Student: The target is a bacterial cobalamin B12-binding domain-containing protein: MGVARHDEAQADGRGTATTPGPIRVVVAKPGLDGHDRGAKVIARALRDAGMEVIYTGLHQTPEQIVDTAIQEDADAIGLSILSGAHNTLFAKVIALLKERDADDIKVFGGGIIPEADIAPLKEQGVAEIFTPGATTTSIVEWVTANVRSLSA

The starting design is an 89-residue minibinder: PEEEEEDEELLEEMVDVFMDDLREENPDITEEQAEIIREVLRERLIEMAERVMEQYGFPNKIQALWYAMFMYGDEFMELARELLAELQQ

In silico complex, binder last:
Amino acid sequence: MGVARHDEAQADGRGTATTPGPIRVVVAKPGLDGHDRGAKVIARALRDAGMEVIYTGLHQTPEQIVDTAIQEDADAIGLSILSGAHNTLFAKVIALLKERDADDIKVFGGGIIPEADIAPLKEQGVAEIFTPGATTTSIVEWVTANVRSLSA
Amino acid sequence: PEEEEEDEELLEEMVDVFMDDLREENPDITEEQAEIIREVLRERLIEMAERVMEQYGFPNKIQALWYAMFMYGDEFMELARELLAELQQ
Repeated sequence: MGVARHDEAQADGRGTATTPGPIRVVVAKPGLDGHDRGAKVIARALRDAGMEVIYTGLHQTPEQIVDTAIQEDADAIGLSILSGAHNTLFAKVIALLKERDADDIKVFGGGIIPEADIAPLKEQGVAEIFTPGATTTSIVEWVTANVRSLSA
Repeated sequence: PEEEEEDEELLEEMVDVFMDDLREENPDITEEQAEIIREVLRERLIEMAERVMEQYGFPNKIQALWYAMFMYGDEFMELARELLAELQQ
């Protein structure tokens, strides 16, 4: 009895040429924050839009988040931060991505982030910060349009 | 702006997260039980959003809903668990 092999492991040549695989997003909640079902709302909305979402869970270090994003070949990292540590945590993730030559991975975030901190965070390399006024539709649209874009 | 329609979409998505977690914890939940719990969660989340909006002066319900979810999500999840336990007596 020979081994019956399923030859359907071949990638879809025509579809993959014009329709790359699903956008992959790591959604993480770094620091010491407790449960944040807001991050789950975002993760669910991204999944409903057809994206692959890796939800890392609570209390991940910046190193763990970046490791996961690289290992999973993610297009983006979404950080949900409710503590006052957002400036430090975003900066560390950005620096780690640069150190590992993975800064093509887009970083976006949300949570309770003071408006005065948003422009400085974007200057450090954060692609977008969503304030609590954002809808899930607007977040999904931004991710769809921006995380695989070729920014110069 | 289309804030009323966006408020309702966000609210439903937030309730969906609680129901996803509840169904994962209780795979035998019935559709009737789920509908009852969804309705209570929706009402309580709206009530909390309105209270927070008035108390803190948020300019719209979307901001208040996000705040309620961030600050009181665990309480709503515990409410969902308690309601299910009562319905399954």

Where do they meet?

Tutor: The binder's helix 1 runs along target K40, V41, R44, T135 and T136. Its helix 3 covers H35, L82, I112 and P132, and both helices reach R37. Every structure and binding verdict here comes from computation, with nothing measured.

Student: Binder Q63, in helix 3, rests on target P132. Should I expect Q63L to leave binding intact, or change it?

Tutor: Change it, much for the worse: the prediction no longer places the binder reliably. Leucine might seem a natural partner for proline, so the contacts don't explain this. Glutamine's polar tip may matter.

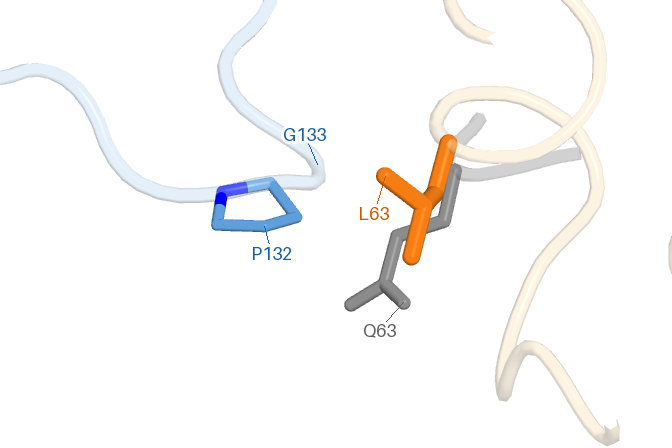
Q63L near target P132 and G133, with the old side chain gray, the new one orange and the target blue. Throughout, dashed lines are the polar contacts of just the one model drawn; the text counts only contacts that most of the models share.

Student: Also in helix 3, M69 lies against target R37, while G73 has no steady contact. Does M69L/G73E make the association less stable?

Tutor: No, it is predicted to be far more stable, and this becomes the best design so far. L69 still lies against R37. E73 touches target H35 and R37, forming a salt bridge and a backbone hydrogen bond with the arginine. Binder Y67 and F70 also gain contact with P132. The new charge pair plausibly outweighs having target D36 nearby, though the two mutations aren't separated here.

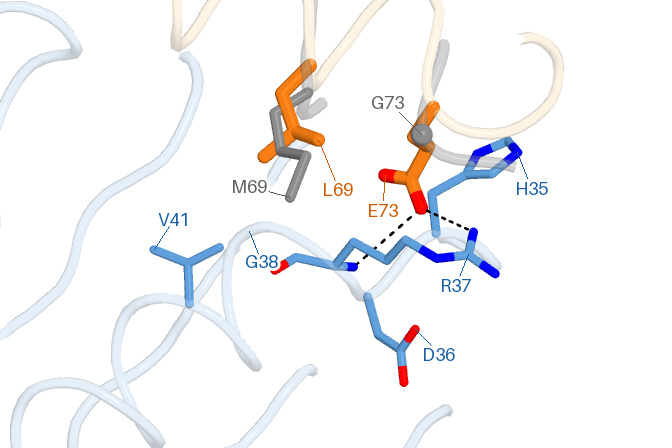
M69L/G73E with target H35, D36, R37, G38 and V41.

Student: L10, in helix 1, grazes target V41 and T136. W66, in helix 3, sits against V41, I42 and P132 and hydrogen-bonds to the A134 backbone. How is binding affected by L10Y/W66L?

Tutor: Very negatively, in the prediction, and no dependable complex emerges. Leucine lacks tryptophan's broad ring and hydrogen-bond donor, but tyrosine could also crowd position 10.

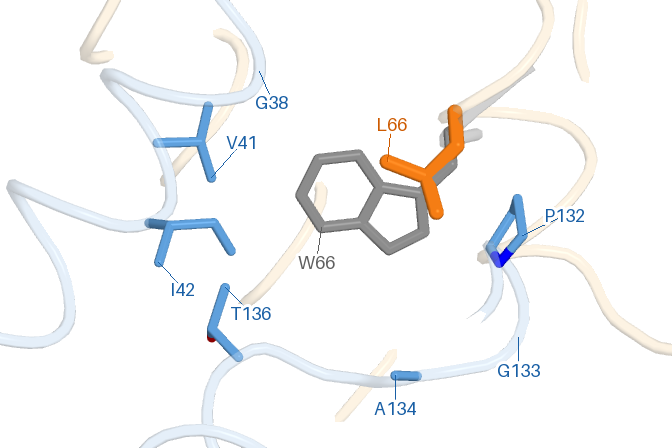
W66L, overlaid on the earlier pose, with target V41, I42, P132 and A134.

Student: Binder F70 nestles against target L82, G111, I112 and P132, while E73 and M77 contact R37. Is F70I/E73Y/M77L beneficial, detrimental or neutral?

Tutor: Strongly detrimental by prediction, leaving the binder's position uncertain. It removes an aromatic ring and a salt bridge together, and either could be responsible, as could M77L.

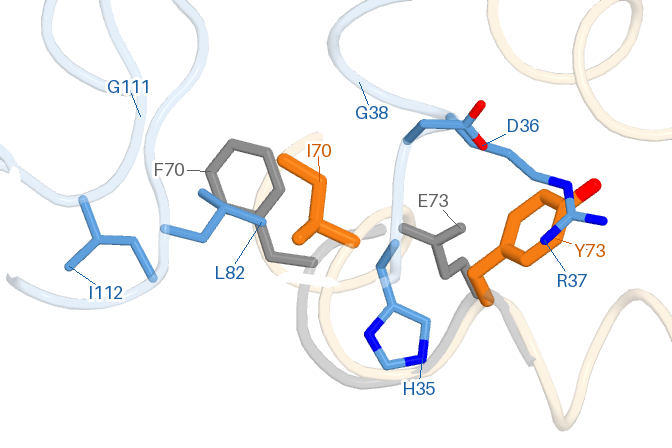
F70I and E73Y, overlaid on the earlier pose, with target H35, R37, L82 and I112.

Student: E73Q alone changes that salt-bridging glutamate. Is this variant tighter or looser than the best design so far?

Tutor: Predicted to be much looser. Q73 still touches H35 and hydrogen-bonds to R37's side chain and backbone, but the salt bridge is gone, and binder Y67 loses contact with I112. Since the two side chains have nearly the same shape, the negative charge appears to be what counts.

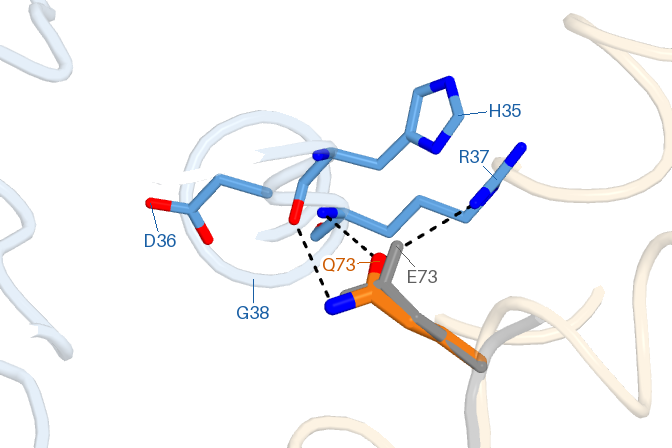
E73Q with target H35, D36, R37 and G38.

Student: In helix 1, E13 hydrogen-bonds to target T136. L69 touches R37, and F70 covers the patch around L82. Would swapping in E13W/L69S/F70T be an upgrade?

Tutor: No, a large predicted downgrade, without a trustworthy binding pose. Serine and threonine offer much less hydrophobic surface, and tryptophan may be too bulky beside T136. Their effects can't be separated.

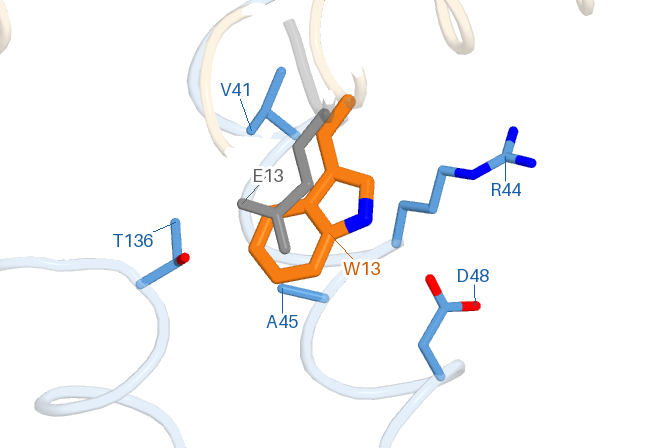
E13W with target V41, R44, A45, D48 and T136.

Student: Binder E6, early in helix 1, leans on target T135. Should I expect E6Q to change binding?

Tutor: No, expect it to stay about the same. Q6 makes the same contact, which probably needs no charge. We keep E6.

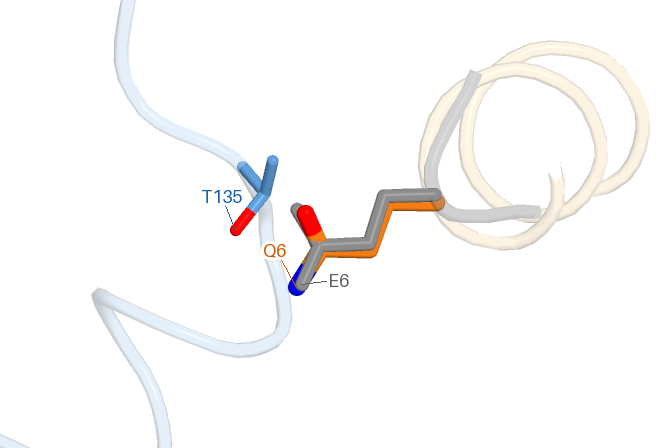
E6Q beside target T135.

Student: Along that helix, E9 hydrogen-bonds to target T137, and D21 forms salt bridges with R37 and K40. Does E9T/D21Q destabilize the association?

Tutor: Yes, the modelled association is less stable. T9 has no steady contact, and Q21 keeps only a hydrogen bond to R37. Losing the two salt bridges is a likely cause, although E9T may contribute.

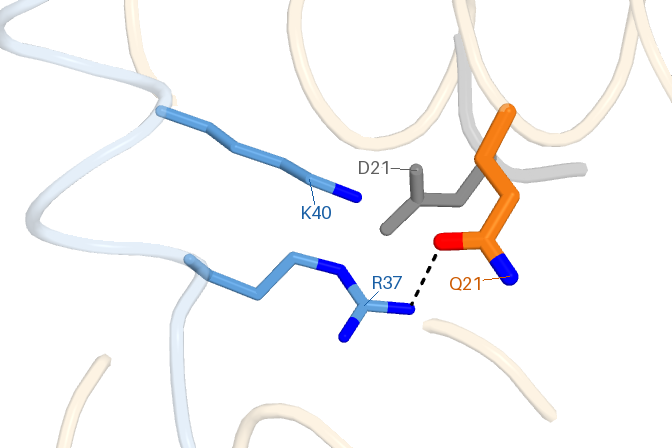
D21Q with target R37 and K40.

Student: Binder N26, in a loop, and L83, in helix 3, have no steady target contacts, whereas E73 grips R37. What does N26D/E73G/L83I do to binding?

Tutor: It sharply weakens predicted binding. D26 and I83 stay off the interface, and G73 only brushes R37. Binder Q63 and D74 gain contacts, but Y67 loses I112 and F70 loses P132. Given E73Q, I suspect the missing glutamate most.

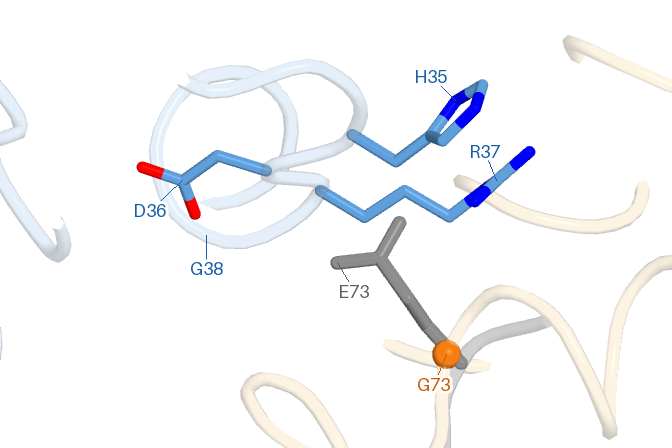
E73G with target H35, D36, R37 and G38.

Student: Binder F18 touches target R37, I62 touches G133 and T135, and F70 sits by L82 and I112. Which label fits F18M/I62Y/F70Y: beneficial, detrimental or neutral?

Tutor: Severely detrimental, as computed, with no convincing docked arrangement. Tyrosine at 70 could push a hydroxyl into a nonpolar patch, but extra bulk at 62 or the lost ring at 18 might equally be to blame.

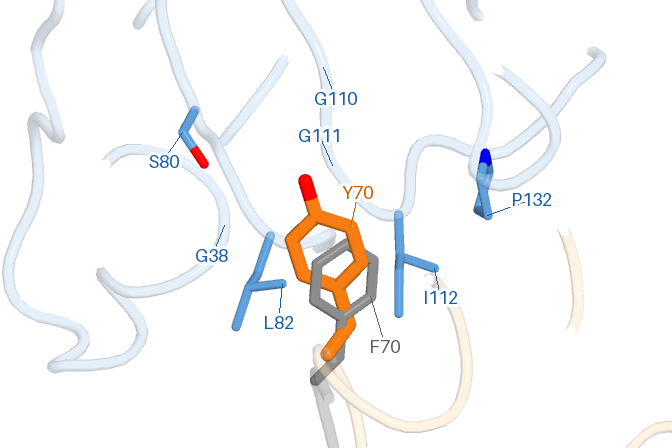
F70Y with target L82, G111, I112 and P132.

Student: Binder D16 forms a salt bridge with target R44, D74 hydrogen-bonds to H35, and F70 has its hydrophobic contacts. Does D16E/F70Q/D74E bind more tightly or more loosely?

Tutor: Far more loosely, the prediction says. E16 keeps the R44 bridge and E74 pairs with R37, but Q70 hardly reaches L82, G111 and I112. Binder E13 shifts from T136 to R44, near the like-charged D48, and Q63 leaves P132. New salt bridges may be poor compensation for lost packing, though no mutation is isolated.

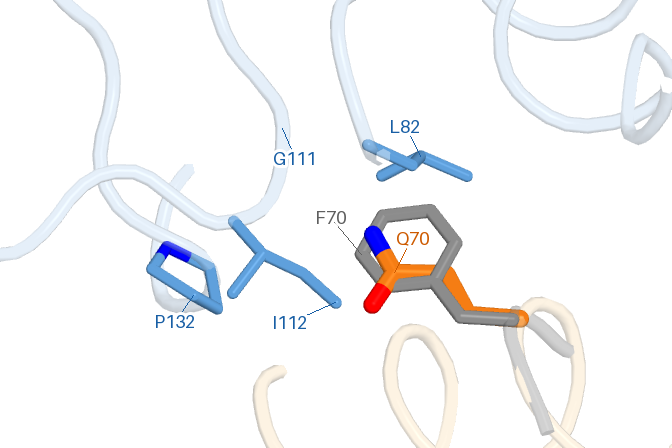
F70Q with target L82, G111, I112 and P132.

Student: Suppose D21F alone replaces the aspartate that bridges target R37 and K40. Is that an upgrade?

Tutor: No, a steep computed downgrade. F21 lies against both residues but can't balance their charges, and binder M77 loses contact with R37. Together with the variant containing D21Q, this suggests that position 21 needs an acid.

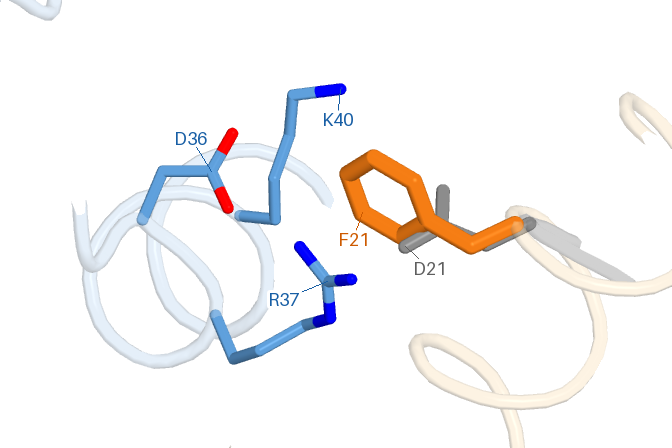
D21F with target D36, R37 and K40.

Student: E9L replaces the glutamate that hydrogen-bonds to target T137. Should I expect binding to hold steady or change?

Tutor: Expect a change for the better, making this the best design so far. L9 only skims T136 and T137, while binder E6 takes over the hydrogen bond to T137. That handover may help, as may leucine's strong helix preference. E9's own bond looks dispensable, which points further toward D21Q as the problem in E9T/D21Q.

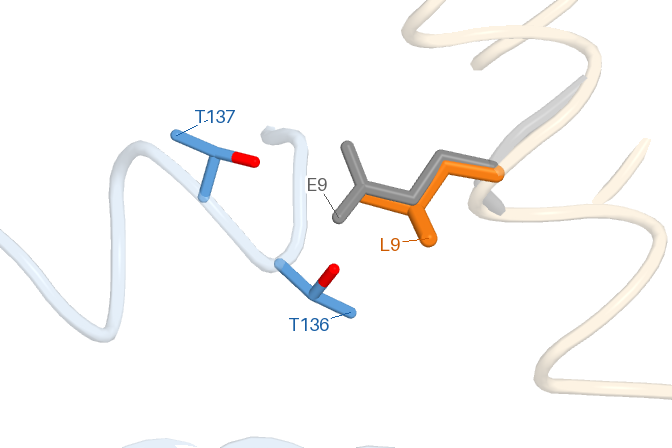
E9L with target T136 and T137.

Student: Binder P1 has no steady contact, E13 hydrogen-bonds to target T136, and D16 pairs with R44. Does P1S/E13Q/D16A make the complex less stable?

Tutor: No, predicted stability rises, and we carry all three forward with E9L. S1 stays away from the target, Q13 keeps the T136 hydrogen bond, and A16 touches R44 without a salt bridge. Binder D20 still pairs with R44, so fewer neighboring acids may mean less repulsion within helix 1. The contacts don't reveal which mutation helps.

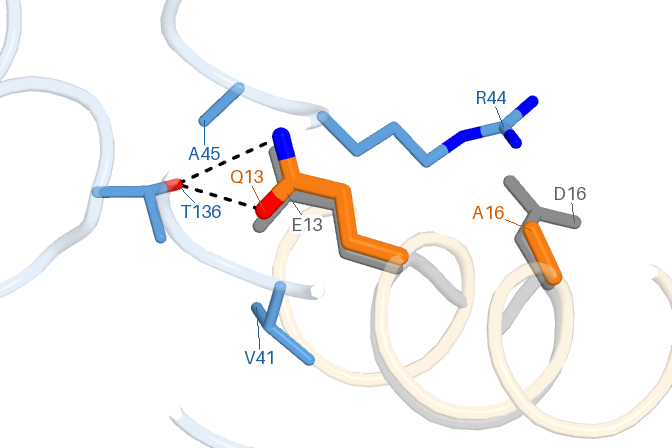
E13Q and D16A with target V41, R44, A45 and T136.

Student: And how does D20E, at that remaining salt bridge to target R44, affect binding?

Tutor: It doesn't, really, in the prediction. E20 keeps the bridge, presumably because the flexible arginine accommodates either length. D20 stays.

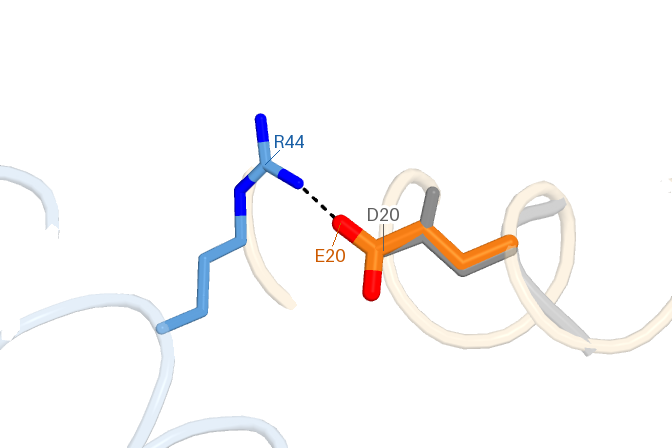
D20E beside target R44.

Student: In helix 1, L9 lightly touches target T136 and T137, and M14 rests on V41. Would you label L9F/M14E beneficial, detrimental or neutral?

Tutor: Highly detrimental in the model, which finds no credible placement. Putting a charge against hydrophobic V41 is probably costly, but the larger ring at 9 can't be cleared.

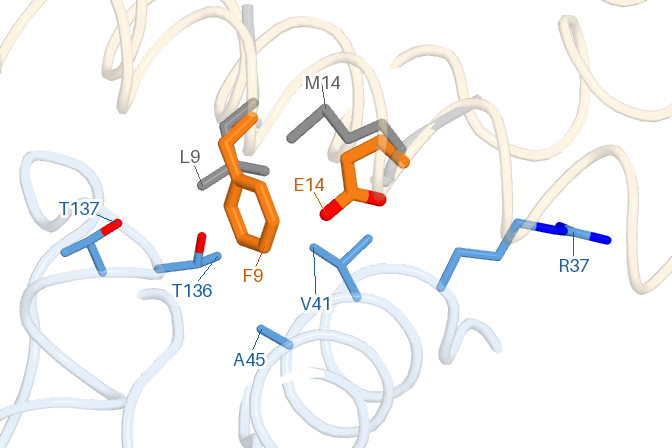
L9F/M14E, overlaid on the earlier pose, with target V41, T136 and T137.

Student: Binder W66 contacts target V41, I42, P132 and the A134 backbone. Is W66I tighter or looser than the best design so far?

Tutor: Much looser by prediction, and the binding geometry becomes unreliable. This single mutation suggests that being hydrophobic isn't enough here. Like leucine earlier, isoleucine is smaller than tryptophan and has no side-chain donor for A134.

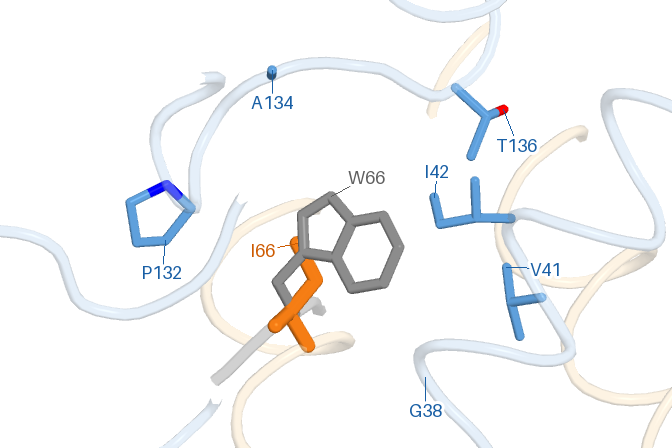
W66I with target V41, I42, P132 and A134.

Student: Which design is best overall?

Tutor: The one carrying P1S/E9L/E13Q/D16A/M69L/G73E, which has a confidently modelled interface and is predicted to bind far better than the start: SEEEEEDELLLEQMVAVFMDDLREENPDITEEQAEIIREVLRERLIEMAERVMEQYGFPNKIQALWYALFMYEDEFMELARELLAELQQ

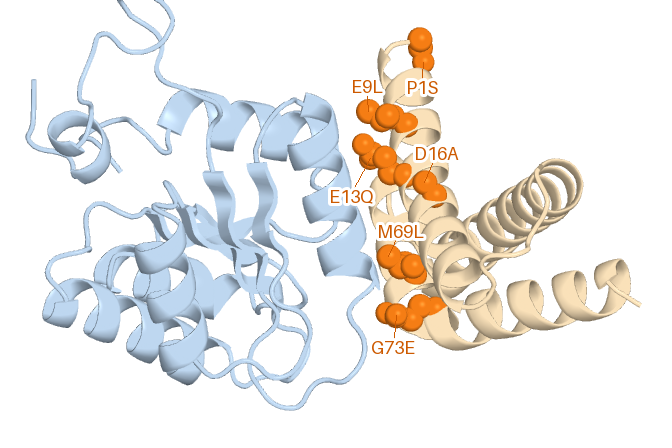
The final complex, with the target pale blue, the binder pale orange and the mutated side chains as orange spheres.

Student: So what does this target want from a binder?

Tutor: The predictions favor acids around target R37: glutamate at binder position 73, and aspartate at 21, which also reaches K40. They favor tryptophan at 66, spanning V41, I42 and P132 while bonding to the A134 backbone, and glutamine over leucine at 63. F70 against L82 and I112, and M14 against V41, look worth keeping, though they were only changed alongside other residues.

Elsewhere there is more freedom. Either acid at 20 serves R44, leucine is favored over glutamate at 9, and neutral residues are tolerated at 13 and 16. The predictions argue against removing the charge at 21 or 73, shrinking W66 and, less certainly, putting polar groups on the hydrophobic patches.